# Designing a minibinder for a Phd/YefM antitoxin

The target is a Phd/YefM family antitoxin from a type II toxin-antitoxin system of Jiangella. The site spans helices and loops, mixing hydrophobic patches with many acidic side chains.

Target sequence: MSEMPVQDAKDHLSEVISRATSTGEVIYLTDHGERLAAIMPAERAAVLDGLLAVEEFEAEHGPIPVDEARKARDVLVREGVITD

Starting binder, 93 residues: SKEEEILKELAKLLKKLIKAAKKNDEKKVEKTVKEIKKLFEDNGYVVSIRVYIIRAKSPKKAKGGEVVKELRVVINAKAGDKLIVVDFQVPLQ

Co-folded model of the target and the binder:
């Protein structure tokens, strides 16, 4: 996990992106010592978005039991959409 | 069961979605997402669908890791006490 000032990231954006994607780590962007934003690999952000989508859905519609989720995956594997 | 039938139809639409994504056919991707939403809504489900393209290193490939594009699909659907939750990634080539 690393940090850098926003201005440094601005000046070296391509290098910062390359570092995040090659190491897989989050790079926090700071201003006056405060963490304001983060750069991360798109894959990692997508995982977070999926978790947030579940959380957002549960806040509005109630909790989703984990066991029920597995049933859908099993059908999709059987139907050849995805592999285990 | 009704759930099984929905999932089989979903599987057909997801194959169509993946095929469209592999061809970079953005309009067909969008249309197919709407068809998936309609499938669930027609069956009384409240549904959230997120589809995005990610780039990831493949840990199963060579040491240097090959960067591949992947399609991620997240579907959360509920109708009363019935739930359908889908979250997967597949490579695009």
């Amino acid at each position: 996990m690393s940090e850098m000032p926003v201005q440094d990231a601005k000046d070296h954006l391509s290098e910062v992106i390359s570092r995040a994607t090659s190491t897989g780590e989050v790079i926090y962007l700071t201003d006056h010592g405060e963490r304001l934003a983060a750069i991360m690999p798109a894959e990692r952000a997508a995982v977070l978005d999926g978790l947030l989508a579940v959380e957002e859905f549960e806040a509005e519609h109630g909790p989703i039991p984990v066991d029920e989720a597995r049933k859908a995956r099993d059908v999709l594997v059987r139907e050849g959409v995805i592999t285990d | 069961s009704k759930e099984e039938e929905i999932l089989k139809e979903l599987a057909k639409l997801l194959k169509k979605l993946i095929k469209a994504a592999k061809k970079n056919d953005e309009k067909k991707v969008e249309k197919t997402v709407k068809e998936i939403k309609k499938l669930f809504e027609d069956n009384g489900y409240v549904v959230s669908i997120r589809v995005y393209i990610i780039r990831a290193k493949s840990p199963k490939k060579a040491k240097g890791g090959e960067v591949v594009k992947e399609l991620r699909v997240v579907i959360n659907a509920k109708a009363g006490d019935k739930l359908i939750v889908v979250d997967f990634q597949v490579p695009l080539q």

All structures and outcomes here are computed rather than measured, so real binding may differ.

Each trial makes one replacement in the incumbent, the best binder so far. The starting design has no reliable placement on the target.

## Strands 1 and 2 and the start of helix 1

Problem 1. Does changing valine 46 to isoleucine leave the target bound more firmly than the incumbent does?

Solution. No, just as firmly, by prediction. This strand 1 side chain grows by one carbon, but the binder's placement stays uncertain. Valine remains.

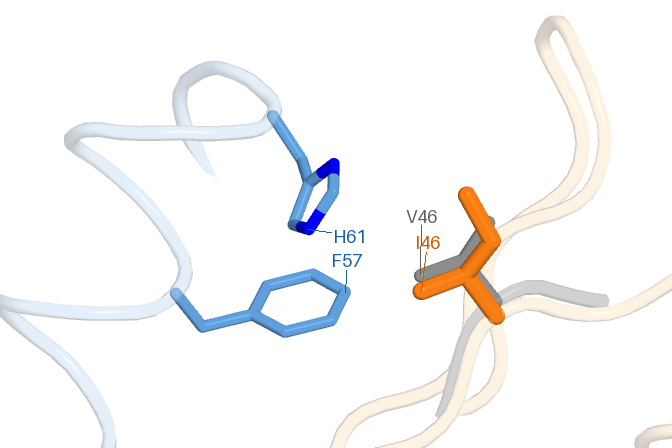
Valine 46 (gray) to isoleucine (orange), with target Phe57 and His61 (blue). Only one of the repeated predictions is pictured each time, with dashes for its possible hydrogen bonds; the text counts only contacts that most of the models share.

Problem 2. Is the asparagine 76 to glycine variant better, worse or the same for binding?

Solution. The same, as modelled. Without its side chain, this strand 2 position only grazes target Phe57. Asparagine stays.

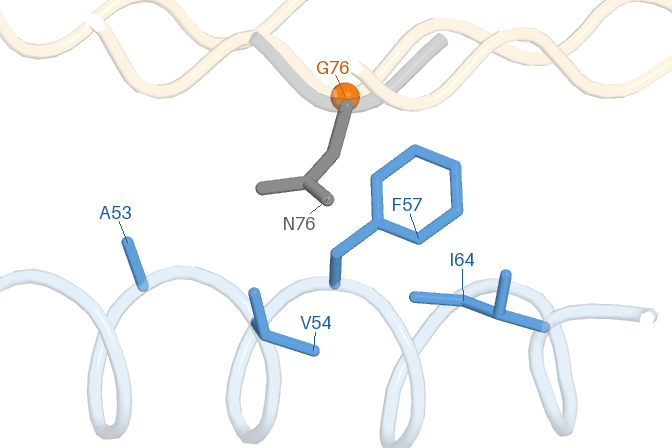
Asparagine 76 to glycine, with target Ala53, Val54, Phe57 and Ile64.

Problem 3. Following valine 47 to glutamine, how does the binder compare with the incumbent?

Solution. It is predicted to bind comparably. Trading a hydrophobic group for an amide on strand 1 leaves the docking unresolved, and valine stays.

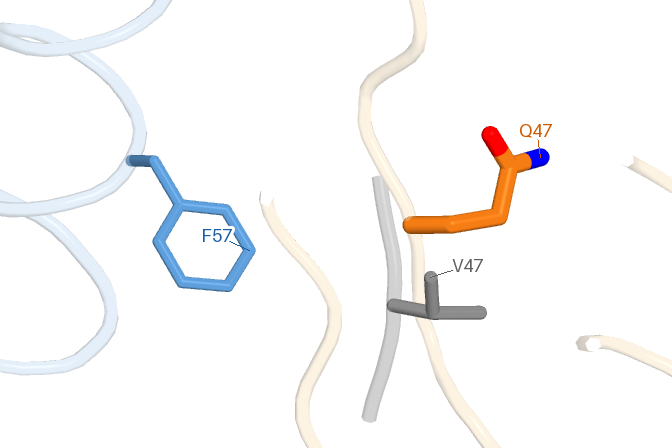
Valine 47 to glutamine, with target Phe57.

Problem 4. Does glutamate 4 to tyrosine give a firmer hold on the target?

Solution. No, the expected hold is similar. Helix 1 exchanges a negative charge for an aromatic ring without the binder settling into place. The incumbent stands.

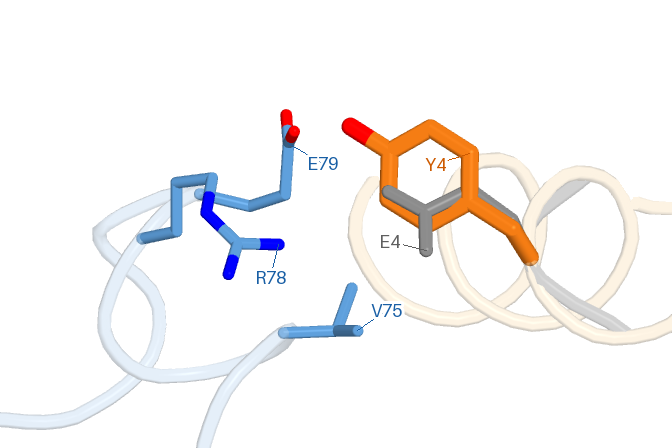
Glutamate 4 to tyrosine, with target Val75, Arg78 and Glu79.

Problem 5. Is glutamate 4 to leucine better, worse or the same?

Solution. The same, in the prediction. Leucine generally suits helices, but like tyrosine it yields no dependable binding arrangement. Glutamate is retained.

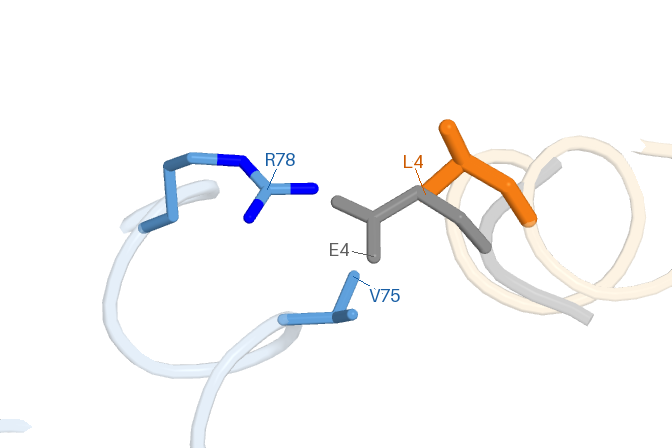
Glutamate 4 to leucine, with target Val75 and Arg78.

Problem 6. After arginine 55 to serine, how does binding compare?

Solution. Computed binding is comparable. Removing a long, positive side chain from strand 1 leaves the complex poorly defined, and arginine stays.

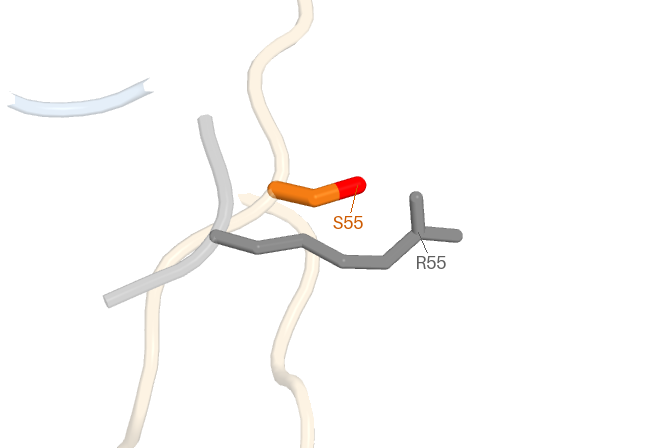
Arginine 55 to serine, with no target residue near enough to draw.

## Strands 2 and 3 and the later turns of helix 1

Problem 7. Is the target held more firmly with valine 90 to leucine?

Solution. No, about as firmly, as modelled. A longer hydrophobic side chain on strand 3 brings no trustworthy placement and is not kept.

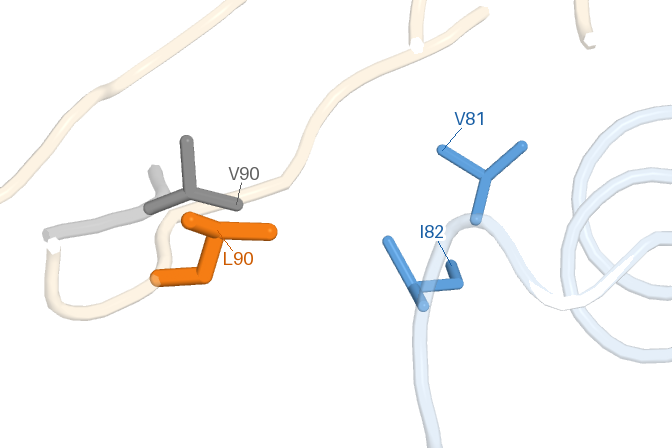
Valine 90 to leucine, with target Val81 and Ile82.

Problem 8. Is valine 74 to glutamine better than the incumbent, worse or the same?

Solution. Predicted binding is the same. Glutamine could offer hydrogen bonds from strand 2, but the docking is too uncertain to identify partners. Valine remains.

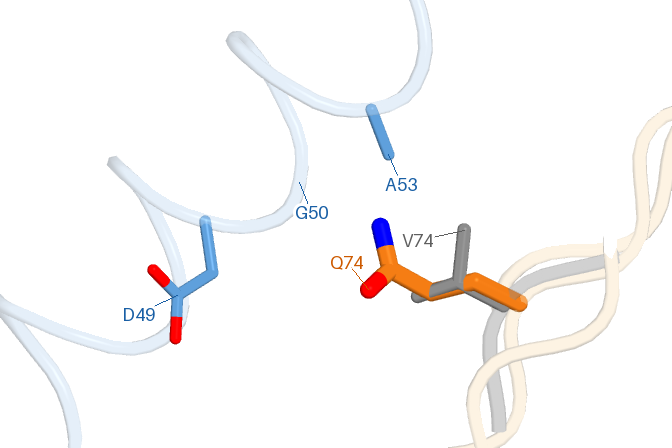
Valine 74 to glutamine, with target Asp49, Gly50 and Ala53.

Problem 9. Following arginine 72 to asparagine, how does the binder fare?

Solution. It is expected to bind comparably. This strand 2 side chain becomes shorter and neutral, with the interface still unresolved. Arginine stays.

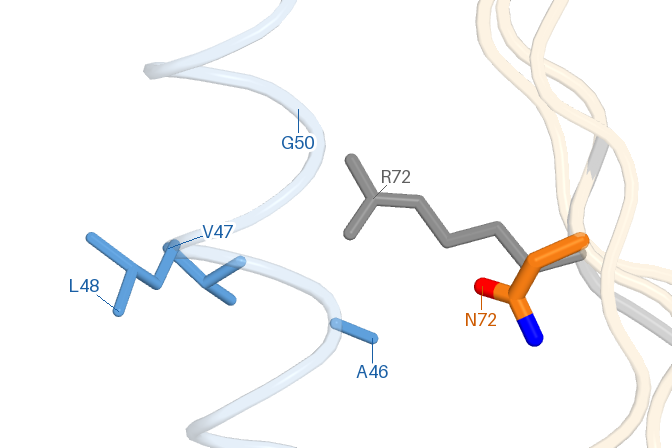
Arginine 72 to asparagine, with target Ala46, Val47, Leu48 and Gly50.

Problem 10. Does valine 90 to methionine tighten the binder's grip?

Solution. No, the computed grip is about equal. The flexible methionine on strand 3 just brushes target Val81, and it is not carried forward.

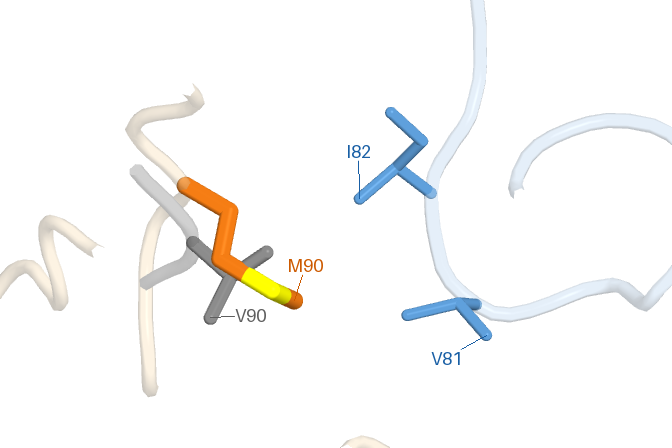
Valine 90 to methionine, with target Val81 and Ile82.

Problem 11. Is the leucine 14 to histidine variant better, worse or the same?

Solution. Worse, by prediction, so leucine stays. Neither version docks reliably, so contacts cannot explain the drop. A polar ring may fit poorly where helix 1 had a hydrophobic side chain.

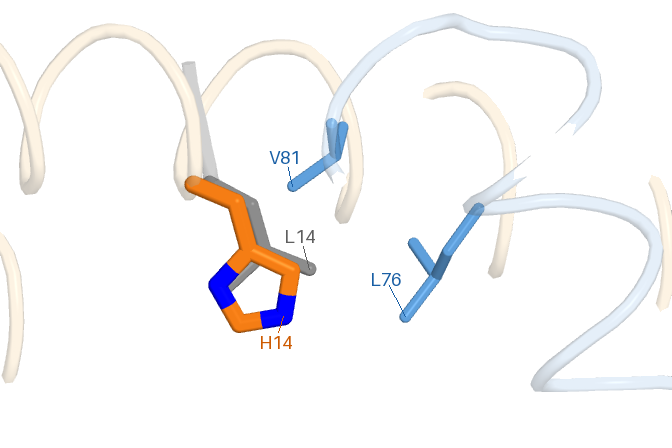
Leucine 14 to histidine, with target Leu76 and Val81.

Problem 12. With isoleucine 18 to phenylalanine, how does the binder compare?

Solution. Its modelled binding is comparable. Extra aromatic bulk on helix 1 leaves its position on the target in doubt. Isoleucine remains.

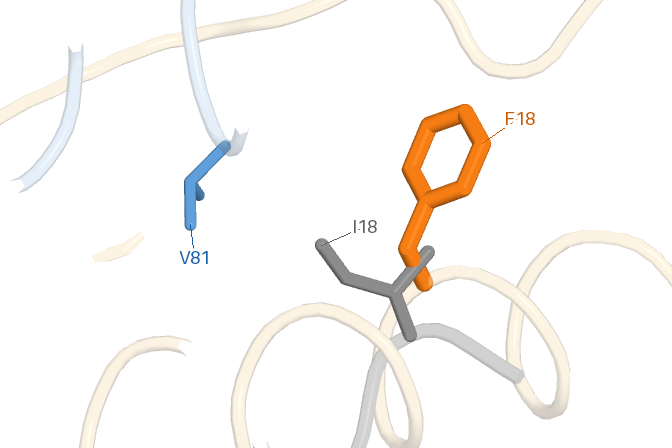
Isoleucine 18 to phenylalanine, with target Val81.

Problem 13. Does asparagine 76 to phenylalanine leave the target more firmly bound?

Solution. No, just as firmly in the prediction, and the docking stays unclear. Neither removing nor enlarging this strand 2 side chain displaces the incumbent.

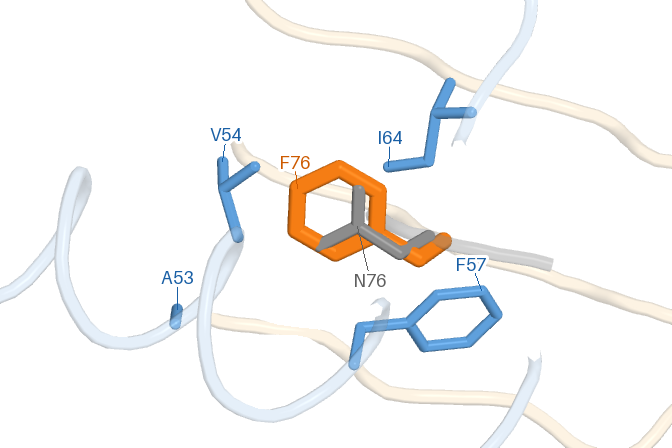
Asparagine 76 to phenylalanine, with target Ala53, Val54, Phe57 and Ile64.

Problem 14. Is leucine 83 to tryptophan better, worse or the same?

Solution. Far better, as predicted, and this variant becomes the incumbent. With leucine, the binder has no settled placement. Trp83, on strand 3, lies against target Phe57, Pro63, Ile64, Pro65 and Glu68. Its ring system plausibly anchors the binder at this largely nonpolar loop and the neighboring helices.

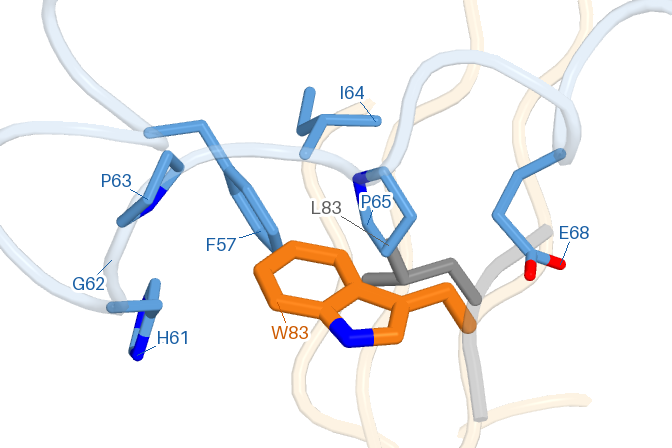
Leucine 83 to tryptophan, with target Phe57, Pro63, Ile64, Pro65 and Glu68.

Problem 15. Following tryptophan 83 to proline, how does the binder compare with the incumbent?

Solution. It is predicted to bind comparably, and tryptophan stays. Pro83 keeps only the contacts with target Pro65 and Glu68. Binder Asn76 gains packing against target Ile64, while binder Lys15, Ile54 and Val85 lose theirs against target Gly80, Glu43 and Glu68, respectively. Tryptophan's bulk therefore seems dispensable, and a rigid ring beside target Pro65 and Glu68 may be enough.

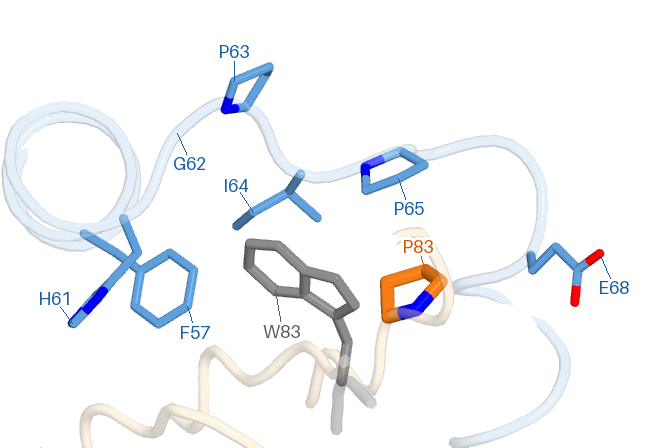
Tryptophan 83 to proline, with target Phe57, Pro63, Ile64, Pro65 and Glu68.

## Strand 1 along the target's helices

Problem 16. Does tyrosine 52 to histidine leave the target bound more firmly?

Solution. Yes, more firmly, as modelled, and His52 joins Trp83 in the incumbent. Tyrosine and histidine both rest on target Ala46 and Asp49 and hydrogen-bond to Asp49. Nearby, binder Arg50 gains packing against target Asp49, and binder Ile54 against target Ala42, though binder Arg72 loses its hydrogen bond to the backbone of target Ala46. The smaller ring may let the strand sit closer while preserving its own polar contact.

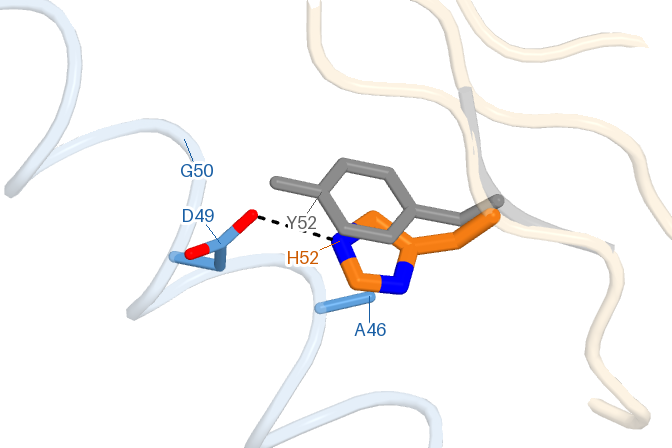
Tyrosine 52 to histidine, with target Ala46, Asp49 and Gly50.

Problem 17. Is the isoleucine 54 to phenylalanine variant better, worse or the same?

Solution. Better in predicted binding, so Phe54 is carried forward. Both side chains meet target Ala42, Glu43 and Ala46, but binder Gln89 now forms a hydrogen bond to target Glu43. The small alanines probably leave room for a broad ring to cover the helix more fully, and the new bond may also contribute.

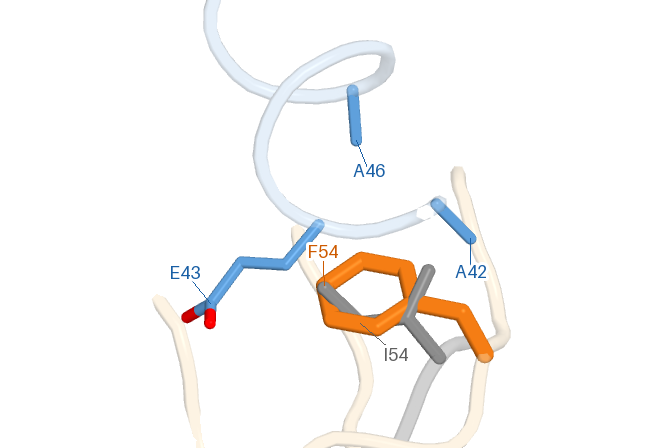
Isoleucine 54 to phenylalanine, with target Ala42, Glu43 and Ala46.

Problem 18. After lysine 57 to serine, how does binding compare?

Solution. Expected binding is comparable. Lysine only skims target Thr21 and Ser22, and serine makes no lasting contact, suggesting that this edge of the interface contributes little. Lysine stays.

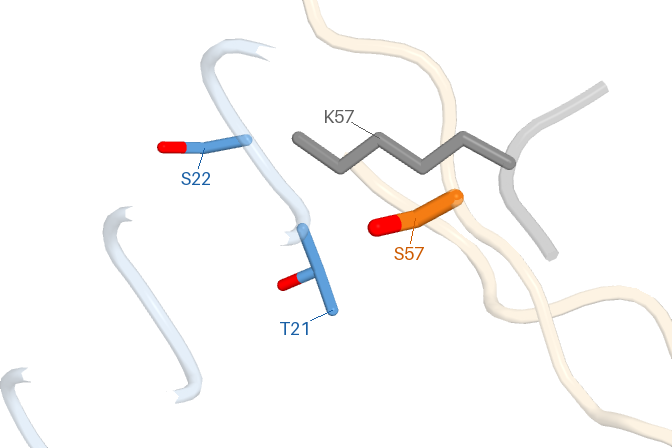
Lysine 57 to serine, with target Thr21 and Ser22.

Problem 19. Does alanine 56 to lysine give a firmer hold than the incumbent's?

Solution. No, the computed hold is about as firm. Lysine keeps alanine's packing against target Glu43 and adds a salt bridge to it. However, binder Glu70 now lies near that same negative side chain, and repulsion may offset the attraction. Alanine remains.

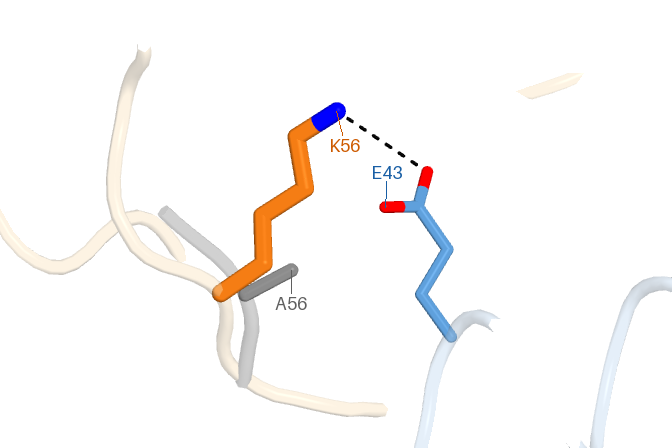
Alanine 56 to lysine, with target Glu43.

## The whole interface

The best design comes from trial 17 and combines leucine 83 to tryptophan, tyrosine 52 to histidine and isoleucine 54 to phenylalanine. It is predicted to bind far better than the start, with a confidently modelled interface.

Final binder: SKEEEILKELAKLLKKLIKAAKKNDEKKVEKTVKEIKKLFEDNGYVVSIRVHIFRAKSPKKAKGGEVVKELRVVINAKAGDKWIVVDFQVPLQ

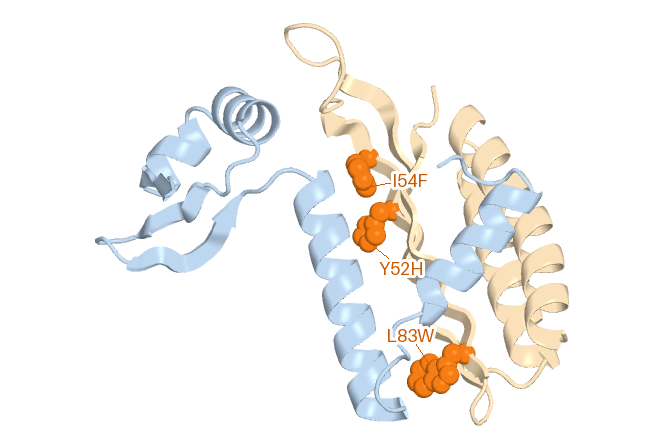
The final complex, with the target pale blue, the binder pale orange and the replaced side chains as orange spheres.

The predictions favor a ring at binder position 83, against target Pro65 and Glu68. Tryptophan supplies the large gain, and proline does about as well. On strand 1, they favor a compact hydrogen-bonding ring at 52, facing target Asp49, and a broad hydrophobic ring at 54, over target Ala42 and Ala46.

Hydrophobic binder residues Leu7, Leu14, Val86, Phe88 and Val90 cover the target's C-terminal patch of Ala72, Val75, Leu76, Val81 and Ile82. Salt bridges join binder Arg50 to target Asp49 and Glu56, and binder Glu4 to target Arg78. Most of these binder positions are untested, and the neutral replacements at 4 and 90 come from poorly docked designs, so they say little about tolerance in this complex.

The predictions argue against histidine at binder position 14, where leucine meets target Leu76 and Val81 in the final complex. They also show no reward for a salt bridge to target Glu43 that comes with a like charge nearby. Overall, they favor well-fitted rings at binder positions 52, 54 and 83, with a nonpolar side chain kept at 14.